Interviewer: The target is thioredoxin, with this sequence: MKIEILGSGCSKCKELEKRAKEAISRKGLKIDVEHIYDNDKIIERNVFVTPALSIDGKVVVSGRVPSVDELLLLIK

The starting nanobody, numbered sequentially along its chain, is: QVQLVESGGGLVQAGDSLRLACAASGITDSIDVYGWFRQAPGKEREYIARINVGSGSAYYADSVKGRYTISRDNAKNTAYLQMNSLKPEDTANYYCAALEKYTSGGNPRYNLYWGQGTQVTVSS

Backbone model:
Amino acid sequence: MKIEILGSGCSKCKELEKRAKEAISRKGLKIDVEHIYDNDKIIERNVFVTPALSIDGKVVVSGRVPSVDELLLLIK
Amino acid sequence: QVQLVESGGGLVQAGDSLRLACAASGITDSIDVYGWFRQAPGKEREYIARINVGSGSAYYADSVKGRYTISRDNAKNTAYLQMNSLKPEDTANYYCAALEKYTSGGNPRYNLYWGQGTQVTVSS
Repeated sequence: MKIEILGSGCSKCKELEKRAKEAISRKGLKIDVEHIYDNDKIIERNVFVTPALSIDGKVVVSGRVPSVDELLLLIK
Repeated sequence: QVQLVESGGGLVQAGDSLRLACAASGITDSIDVYGWFRQAPGKEREYIARINVGSGSAYYADSVKGRYTISRDNAKNTAYLQMNSLKPEDTANYYCAALEKYTSGGNPRYNLYWGQGTQVTVSS
């Protein structure tokens, strides 16, 4: 399972990454979170509102920072 | 809008089994995931399991793996949690949760819904 944070490193992007790592930790998963900063790569994934989170290449959230509880349910 | 109602909680002895149900009502066509959480007195809420409505794929927290089974009946819009080999440390208020998936502005969005909880008490 591959988890990516898409965004330019703003405060919302950092918070999303933090919450994603917390959810991963609570699920007992040993996976890395990749942060994609490159605008061309972000657009290539059809992401036009950041921050965004993708799971296995599919964007599941964009333009908001979900709660840890929501992320616990989104992450497989 | 979705409403979730849990049932099946109660007082049991260590080693017993219980089956919880989470009945969804309202606009249920868009429910993507059911989940179960629990909260013991004085502790933070703990994630325990989730099931994908479409695929039926289930995932479990390590604390309950092998003892709990999550399932769903899509015709009844209901998720279940079968709890076996119950221990006193499983004593908690158990909450059902659901993610409703929709699209806004071409992007996937989710609404998170919670039930009111059902108490499970396991005596030694």

Designer: All the structures and changes in binding here are computed, not measured.

Interviewer: Is Tyr59Ala+Ala97Phe in the nanobody harmful or helpful to the complex?

Designer: Harmful, by prediction, so the starting design remains the parent. Tyr59 in CDR2 rests against the target's Lys76, while Ala97 in CDR3 only grazes its Leu73. The candidate has no reliable pose, so I can only infer that alanine gives up useful contact or that phenylalanine is too bulky.

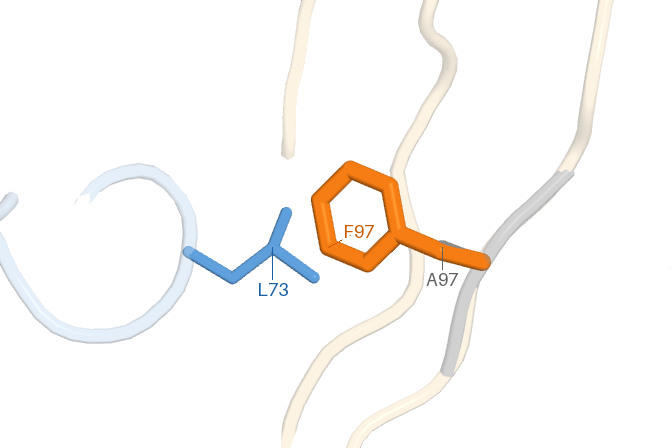
Ala97Phe is overlaid on the parent's pose near the target's Leu73, with the old side chain gray, the new one orange and target residues blue. The close-ups each come from a single predicted structure, whose polar contacts are dashed; the text goes by what most predictions agree on, which may be fewer bonds.

Interviewer: Is Arg50Asp+Tyr59Phe+Leu112Ile a favourable change?

Designer: Yes, it is predicted to be favourable and becomes the parent. Arg50 in CDR2 hydrogen-bonds to the backbone of the target's Leu73, whereas Asp50 forms salt bridges with its Lys27 and Lys76. An acid plausibly suits those lysines better than another positive charge. Phe59 shifts to the target's Lys27 and Leu29, and Ile112 in CDR3 adds its Glu70 and Leu73 to the existing Asp69 contact. In the framework, Glu44 gains a salt bridge to the target's Arg26, though Tyr47 loses its hydrogen bond to Lys27. No substitution can take sole credit.

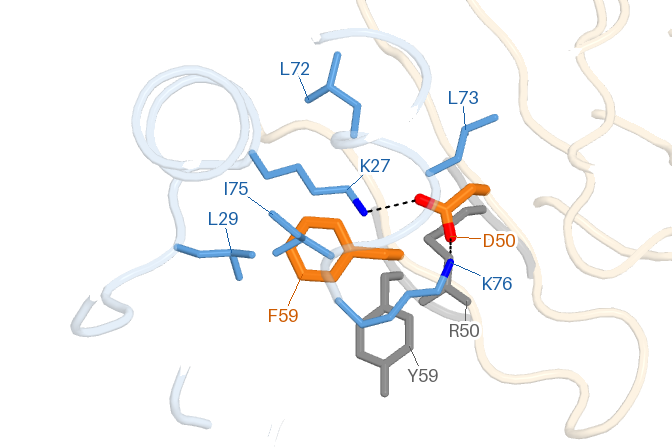
Arg50Asp and Tyr59Phe are shown with the target's Lys27, Leu29, Leu73 and Lys76.

Interviewer: Is the Asp50Glu+Asn107His+Pro108Gln candidate worse at binding than the parent?

Designer: Yes, it is modelled as worse. Glu50 keeps the salt bridges, but CDR3 fares less well. His107 lacks the hydrogen bond from Asn107 to the target's Ser62, and Gln108 lies against the target's Lys58 where Pro108 meets Val60. The nanobody's Val33 also loses the target's Leu73. I suspect the loop changes, although the longer acid may contribute.

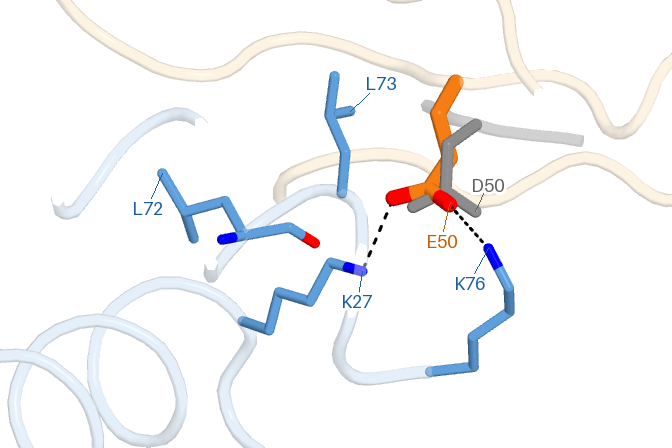
Asp50Glu appears with the target's Lys27, Leu72, Leu73 and Lys76.

Interviewer: What is your verdict on Leu99Phe+Pro108Ala: a help, a hindrance or neither?

Designer: A large predicted hindrance, with no dependable model of the complex. In the parent's CDR3, Leu99 nestles against Glu70, Leu73 and Leu74 on a target helix, and Pro108 covers Val60 on a strand. A rigid aromatic ring may not fit the leucine's space, and alanine may loosen a loop that proline stiffens.

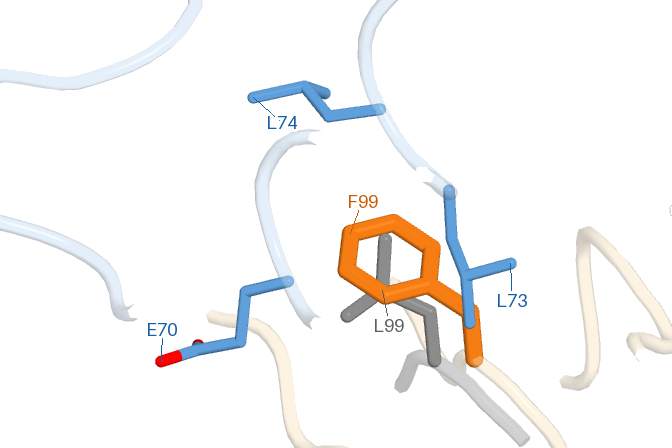
Leu99Phe is drawn beside the target's Glu70, Leu73 and Leu74.

Interviewer: What does Val33Ile+Arg109Gln do to binding?

Designer: Improvement, as predicted, making this the new parent. Arg109 in CDR3 sits near the target's Arg64, positive against positive. Neutral Gln109 instead hydrogen-bonds to that arginine and to the backbone of the target's Ser62, while neighbouring Pro108 also reaches the target's Val59. In CDR1, Ile33 meets the target's Leu73 just as valine does. Relief of repulsion is a likely explanation, though the extra carbon at 33 could help too.

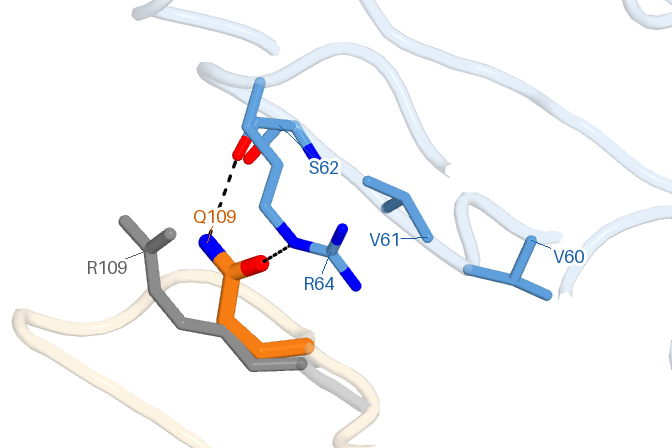
Arg109Gln is shown with the target's Val60, Val61, Ser62 and Arg64.

Interviewer: Does Leu99Asn+Asn107Ser+Pro108Glu harm or help the complex?

Designer: It is expected to harm it badly, and no convincing pose emerges. The parent's Leu99 contacts the target's Leu73 and Leu74, and Pro108 its Val59 and Val60. Putting polar or charged groups against those greasy surfaces is probably costly. Serine may also be too short to keep the hydrogen bond from Asn107 to the target's Ser62.

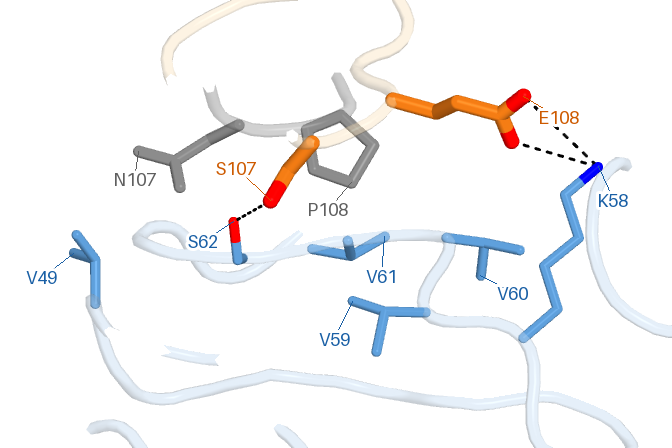
Pro108Glu and Asn107Ser appear with the target's Val49, Val59, Val60 and Ser62.

Interviewer: Would you call Phe59Glu+Asn107Gln+Ile112Leu favourable?

Designer: No, the prediction is unfavourable. Phe59 lies against the target's Lys27, Leu29 and Lys76, but Glu59 hardly reaches the lysines despite its complementary charge. Gln107 trades the hydrogen bond to the target's Ser62 for one to its Asn46 backbone and a contact with Val59. Leu112 keeps the target's Glu70 but loses Asp69. The reduced packing may outweigh the new contacts.

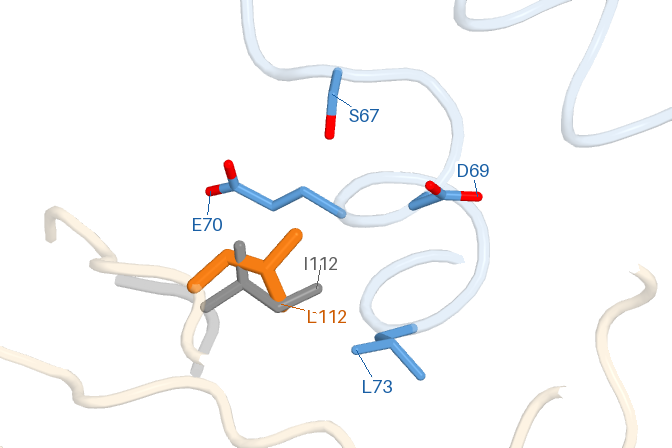
Ile112Leu is drawn with the target's Ser67, Asp69, Glu70 and Leu73.

Interviewer: Does Ile33Glu+Phe59Trp bind worse than the parent?

Designer: Yes, far worse in the prediction, which cannot settle on a pose. Glutamate puts a charge where Ile33 touches the target's hydrophobic Leu73, and burying it would be expensive. Tryptophan may also be too large for the place Phe59 occupies by the target's Lys27, Leu29 and Lys76.

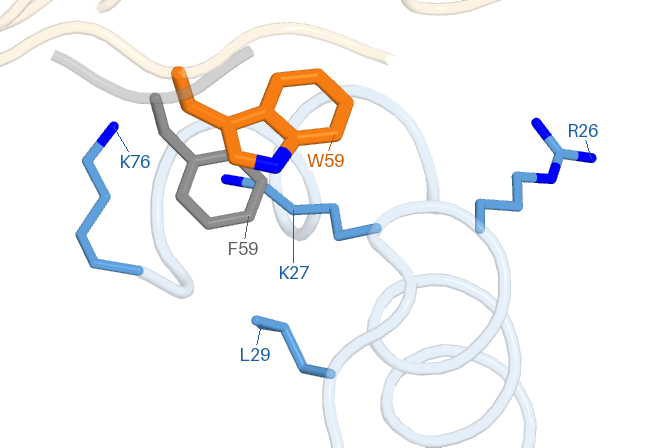
Phe59Trp is shown near the target's Arg26, Lys27, Leu29 and Lys76.

Interviewer: Is Phe59Tyr+Tyr110Leu a help, a hindrance or neither?

Designer: A large computed help, and it takes over as parent. In CDR3, Tyr110 contacts the target's Val60 and Leu74, whereas Leu110 settles against Val61 and Pro66, keeping the backbone hydrogen bond to Arg64. The restored Tyr59 meets only the target's Lys76. The gain comes even though Asn107 loses its hydrogen bond to the target's Ser62, and Gln109 its bond to Arg64. Leucine may simply fit this nonpolar patch better, but its effect isn't separated from that of Tyr59.

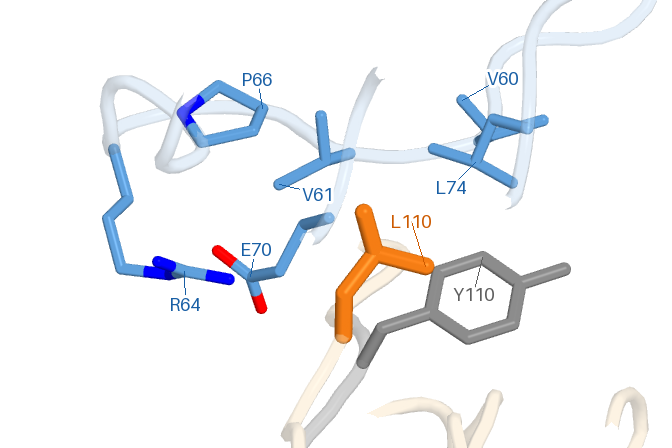
Tyr110Leu appears with the target's Val60, Val61, Arg64, Pro66 and Leu74.

Interviewer: How would you sum up the effect of Asn107Thr+Ile112Tyr?

Designer: A steep predicted decline. Position 107 makes little contact with either side chain. Ile112 lies on the target's Asp69 and Glu70, while Tyr112 reaches Arg64, Glu70 and Leu73 and hydrogen-bonds to the Glu70 backbone. But the nanobody's Tyr47 loses the target's Leu73, Leu99 loses Glu70, and Pro108 loses its backbone hydrogen bond with Ser62. The big ring may win its own contacts by displacing others.

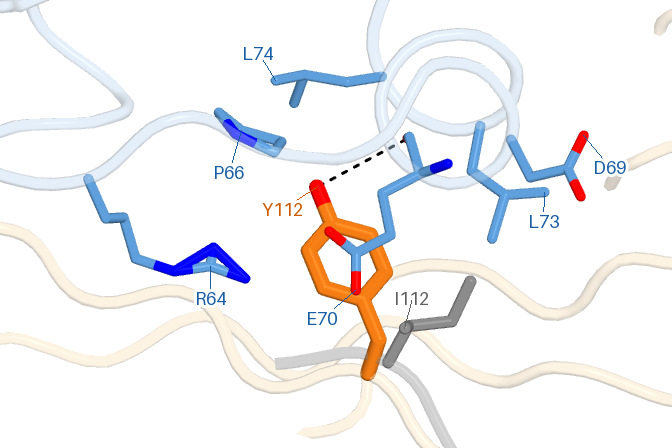
Ile112Tyr is drawn with the target's Arg64, Asp69, Glu70 and Leu73.

Interviewer: Is Asp50Phe+Tyr59Leu+Ile112Phe helpful or harmful?

Designer: Very harmful, according to the prediction, and without a trustworthy pose. Phenylalanine cannot replace the salt bridges from Asp50 to the target's Lys27 and Lys76. The candidate also removes the Tyr59 ring beside that Lys76 and puts another aromatic at 112, by the target's Asp69 and Glu70. Any of these could contribute.

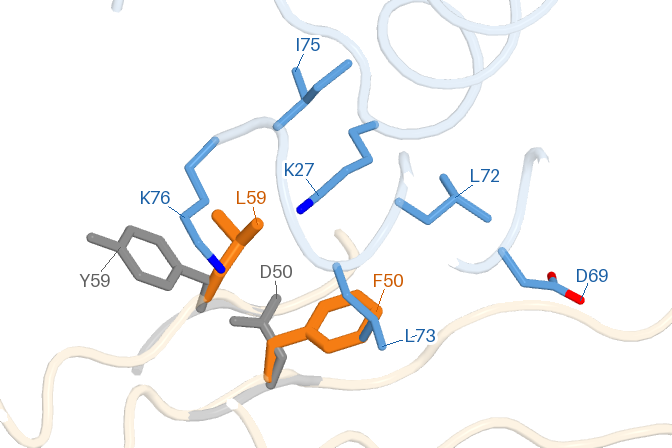
Asp50Phe and Tyr59Leu are overlaid on the parent's pose near the target's Lys27, Leu73 and Lys76.

Interviewer: Is Ile33Val+Asp50Ile favourable for binding?

Designer: No, it is modelled as strongly unfavourable. Val33 still touches the target's Leu73. Ile50 contacts that leucine too, but the salt bridges to the target's Lys27 and Lys76 are gone, and the nanobody's Tyr47 slips off Leu73. Since valine serves at 33 in earlier parents, losing the acid is the likelier cause.

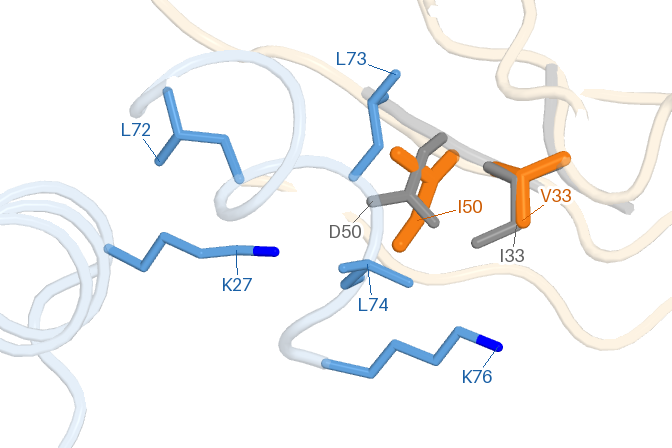
Asp50Ile and Ile33Val are shown with the target's Lys27, Leu73 and Lys76.

Interviewer: Is Gly35Asp+Leu110Met worse than the parent?

Designer: Yes, much worse by prediction, and its placement is uncertain. Gly35 in CDR1 just brushes the target's Leu73, so aspartate would add bulk and charge beside a hydrophobic residue. Methionine stays nonpolar, but being flexible and unbranched, it may not reproduce the fit of Leu110 against the target's Val61 and Pro66.

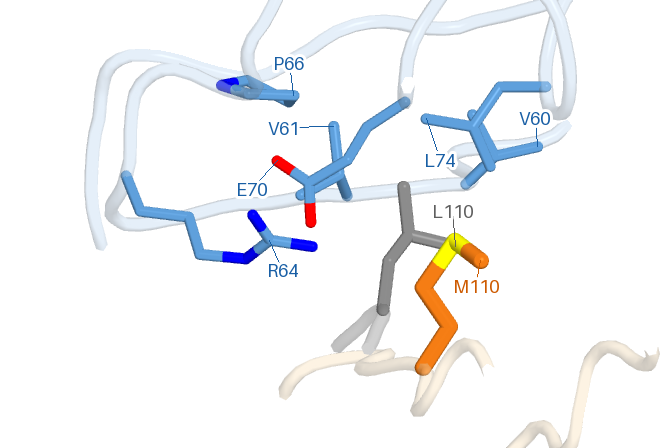
Leu110Met appears with the target's Val61, Arg64 and Pro66.

Interviewer: And your verdict on Asp50Trp+Pro108Lys?

Designer: A major predicted hindrance, with no credible pose to inspect. Tryptophan replaces the acid that pairs with the target's Lys27 and Lys76. Lysine puts a flexible, charged chain where Pro108 sits on the target's Val59 and Val60, its backbone bonded to Ser62. Both regions probably suffer.

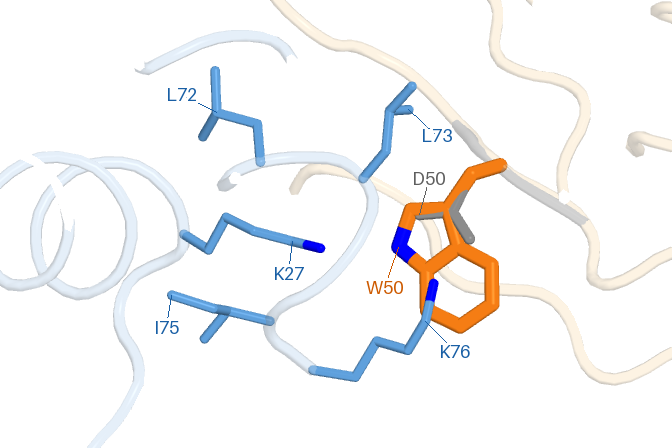
Asp50Trp is overlaid on the parent's pose beside the target's Lys27, Leu73 and Lys76.

Interviewer: Briefly, what is the consequence of Asp50Pro+Pro108Ile+Asn111Tyr?

Designer: A sharp computed decline, again with no reliable pose. Proline at 50 cannot pair with the target's lysines and may distort the nanobody's strand. Isoleucine could suit the target's Val59 and Val60, but lacks the backbone constraint of Pro108. Asn111 in CDR3 only skims the target's Arg64 and Glu70, so the tyrosine's role is unclear.

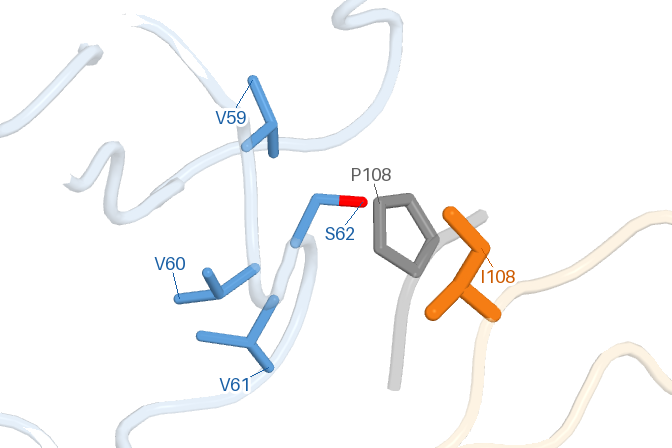
Pro108Ile is overlaid on the parent's pose by the target's Val59, Val60, Val61 and Ser62.

Interviewer: Is Asn107Thr+Asn111His harmful or helpful?

Designer: Neither: it is predicted to be roughly neutral, so the parent stays. Thr107 only grazes the target's Ser62 and His111 its Glu70, and the asparagines they replace are similarly peripheral. This tolerance of Thr107 suggests that Ile112Tyr drives the decline when those two are combined.

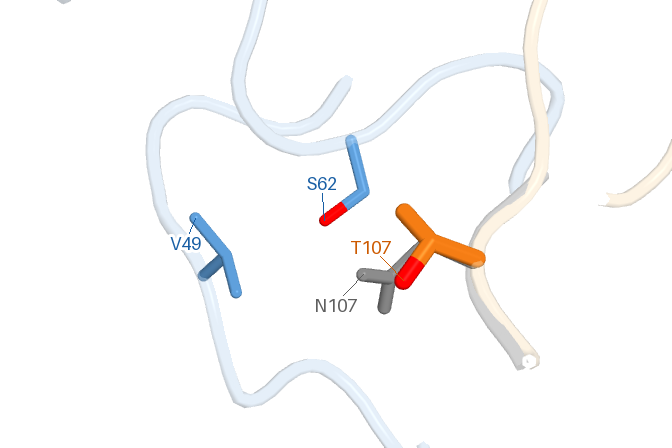
Asn107Thr is drawn near the target's Val49 and Ser62.

Interviewer: Which design comes out best overall?

Designer: The one carrying Val33Ile+Arg50Asp+Arg109Gln+Tyr110Leu+Leu112Ile, with Tyr59 restored. It has a confidently modelled interface and is predicted to bind far better than the start. Its sequence is: QVQLVESGGGLVQAGDSLRLACAASGITDSIDIYGWFRQAPGKEREYIADINVGSGSAYYADSVKGRYTISRDNAKNTAYLQMNSLKPEDTANYYCAALEKYTSGGNPQLNIYWGQGTQVTVSS

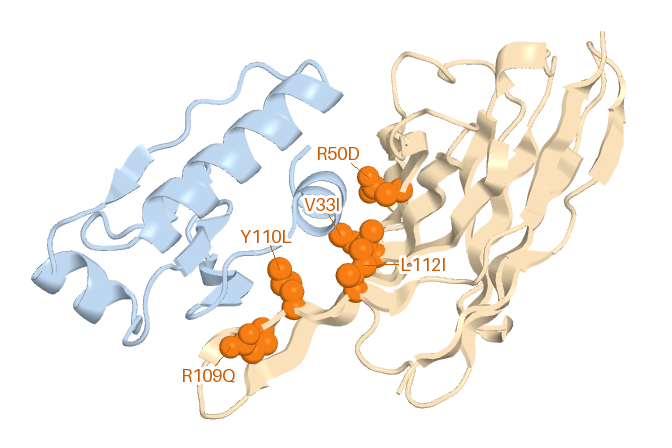
The whole final complex shows the target in pale blue and the nanobody in pale orange, with side chains that differ from the start as orange spheres.

Interviewer: What does this target want from a binder?

Designer: The predictions favour nonpolar cover for the target's Leu72, Leu73 and Leu74, supplied by the nanobody's Ile33, Phe37, Tyr47 and Leu99. Around that, they favour matched charges: Asp50 with the target's Lys27 and Lys76, Glu44 with its Arg26, and Arg45 with its Asp69. Tyrosine suits position 59, beside the target's Lys76.

In CDR3, they favour Pro108 on the target's Val59 and Val60, neutral Gln109 bonded to its Ser62 backbone, Leu110 against Val61 and Pro66, and compact Ile112 by Asp69 and Glu70. Positions 107 and 111 appear more forgiving.

The things to avoid are losing the acid at 50, replacing Pro108, a positive charge facing the target's Arg64, polar or charged groups against its leucines, and large rings at 97, 99 or 112. Because these substitutions always come in combinations, each preference remains an inference from the predictions.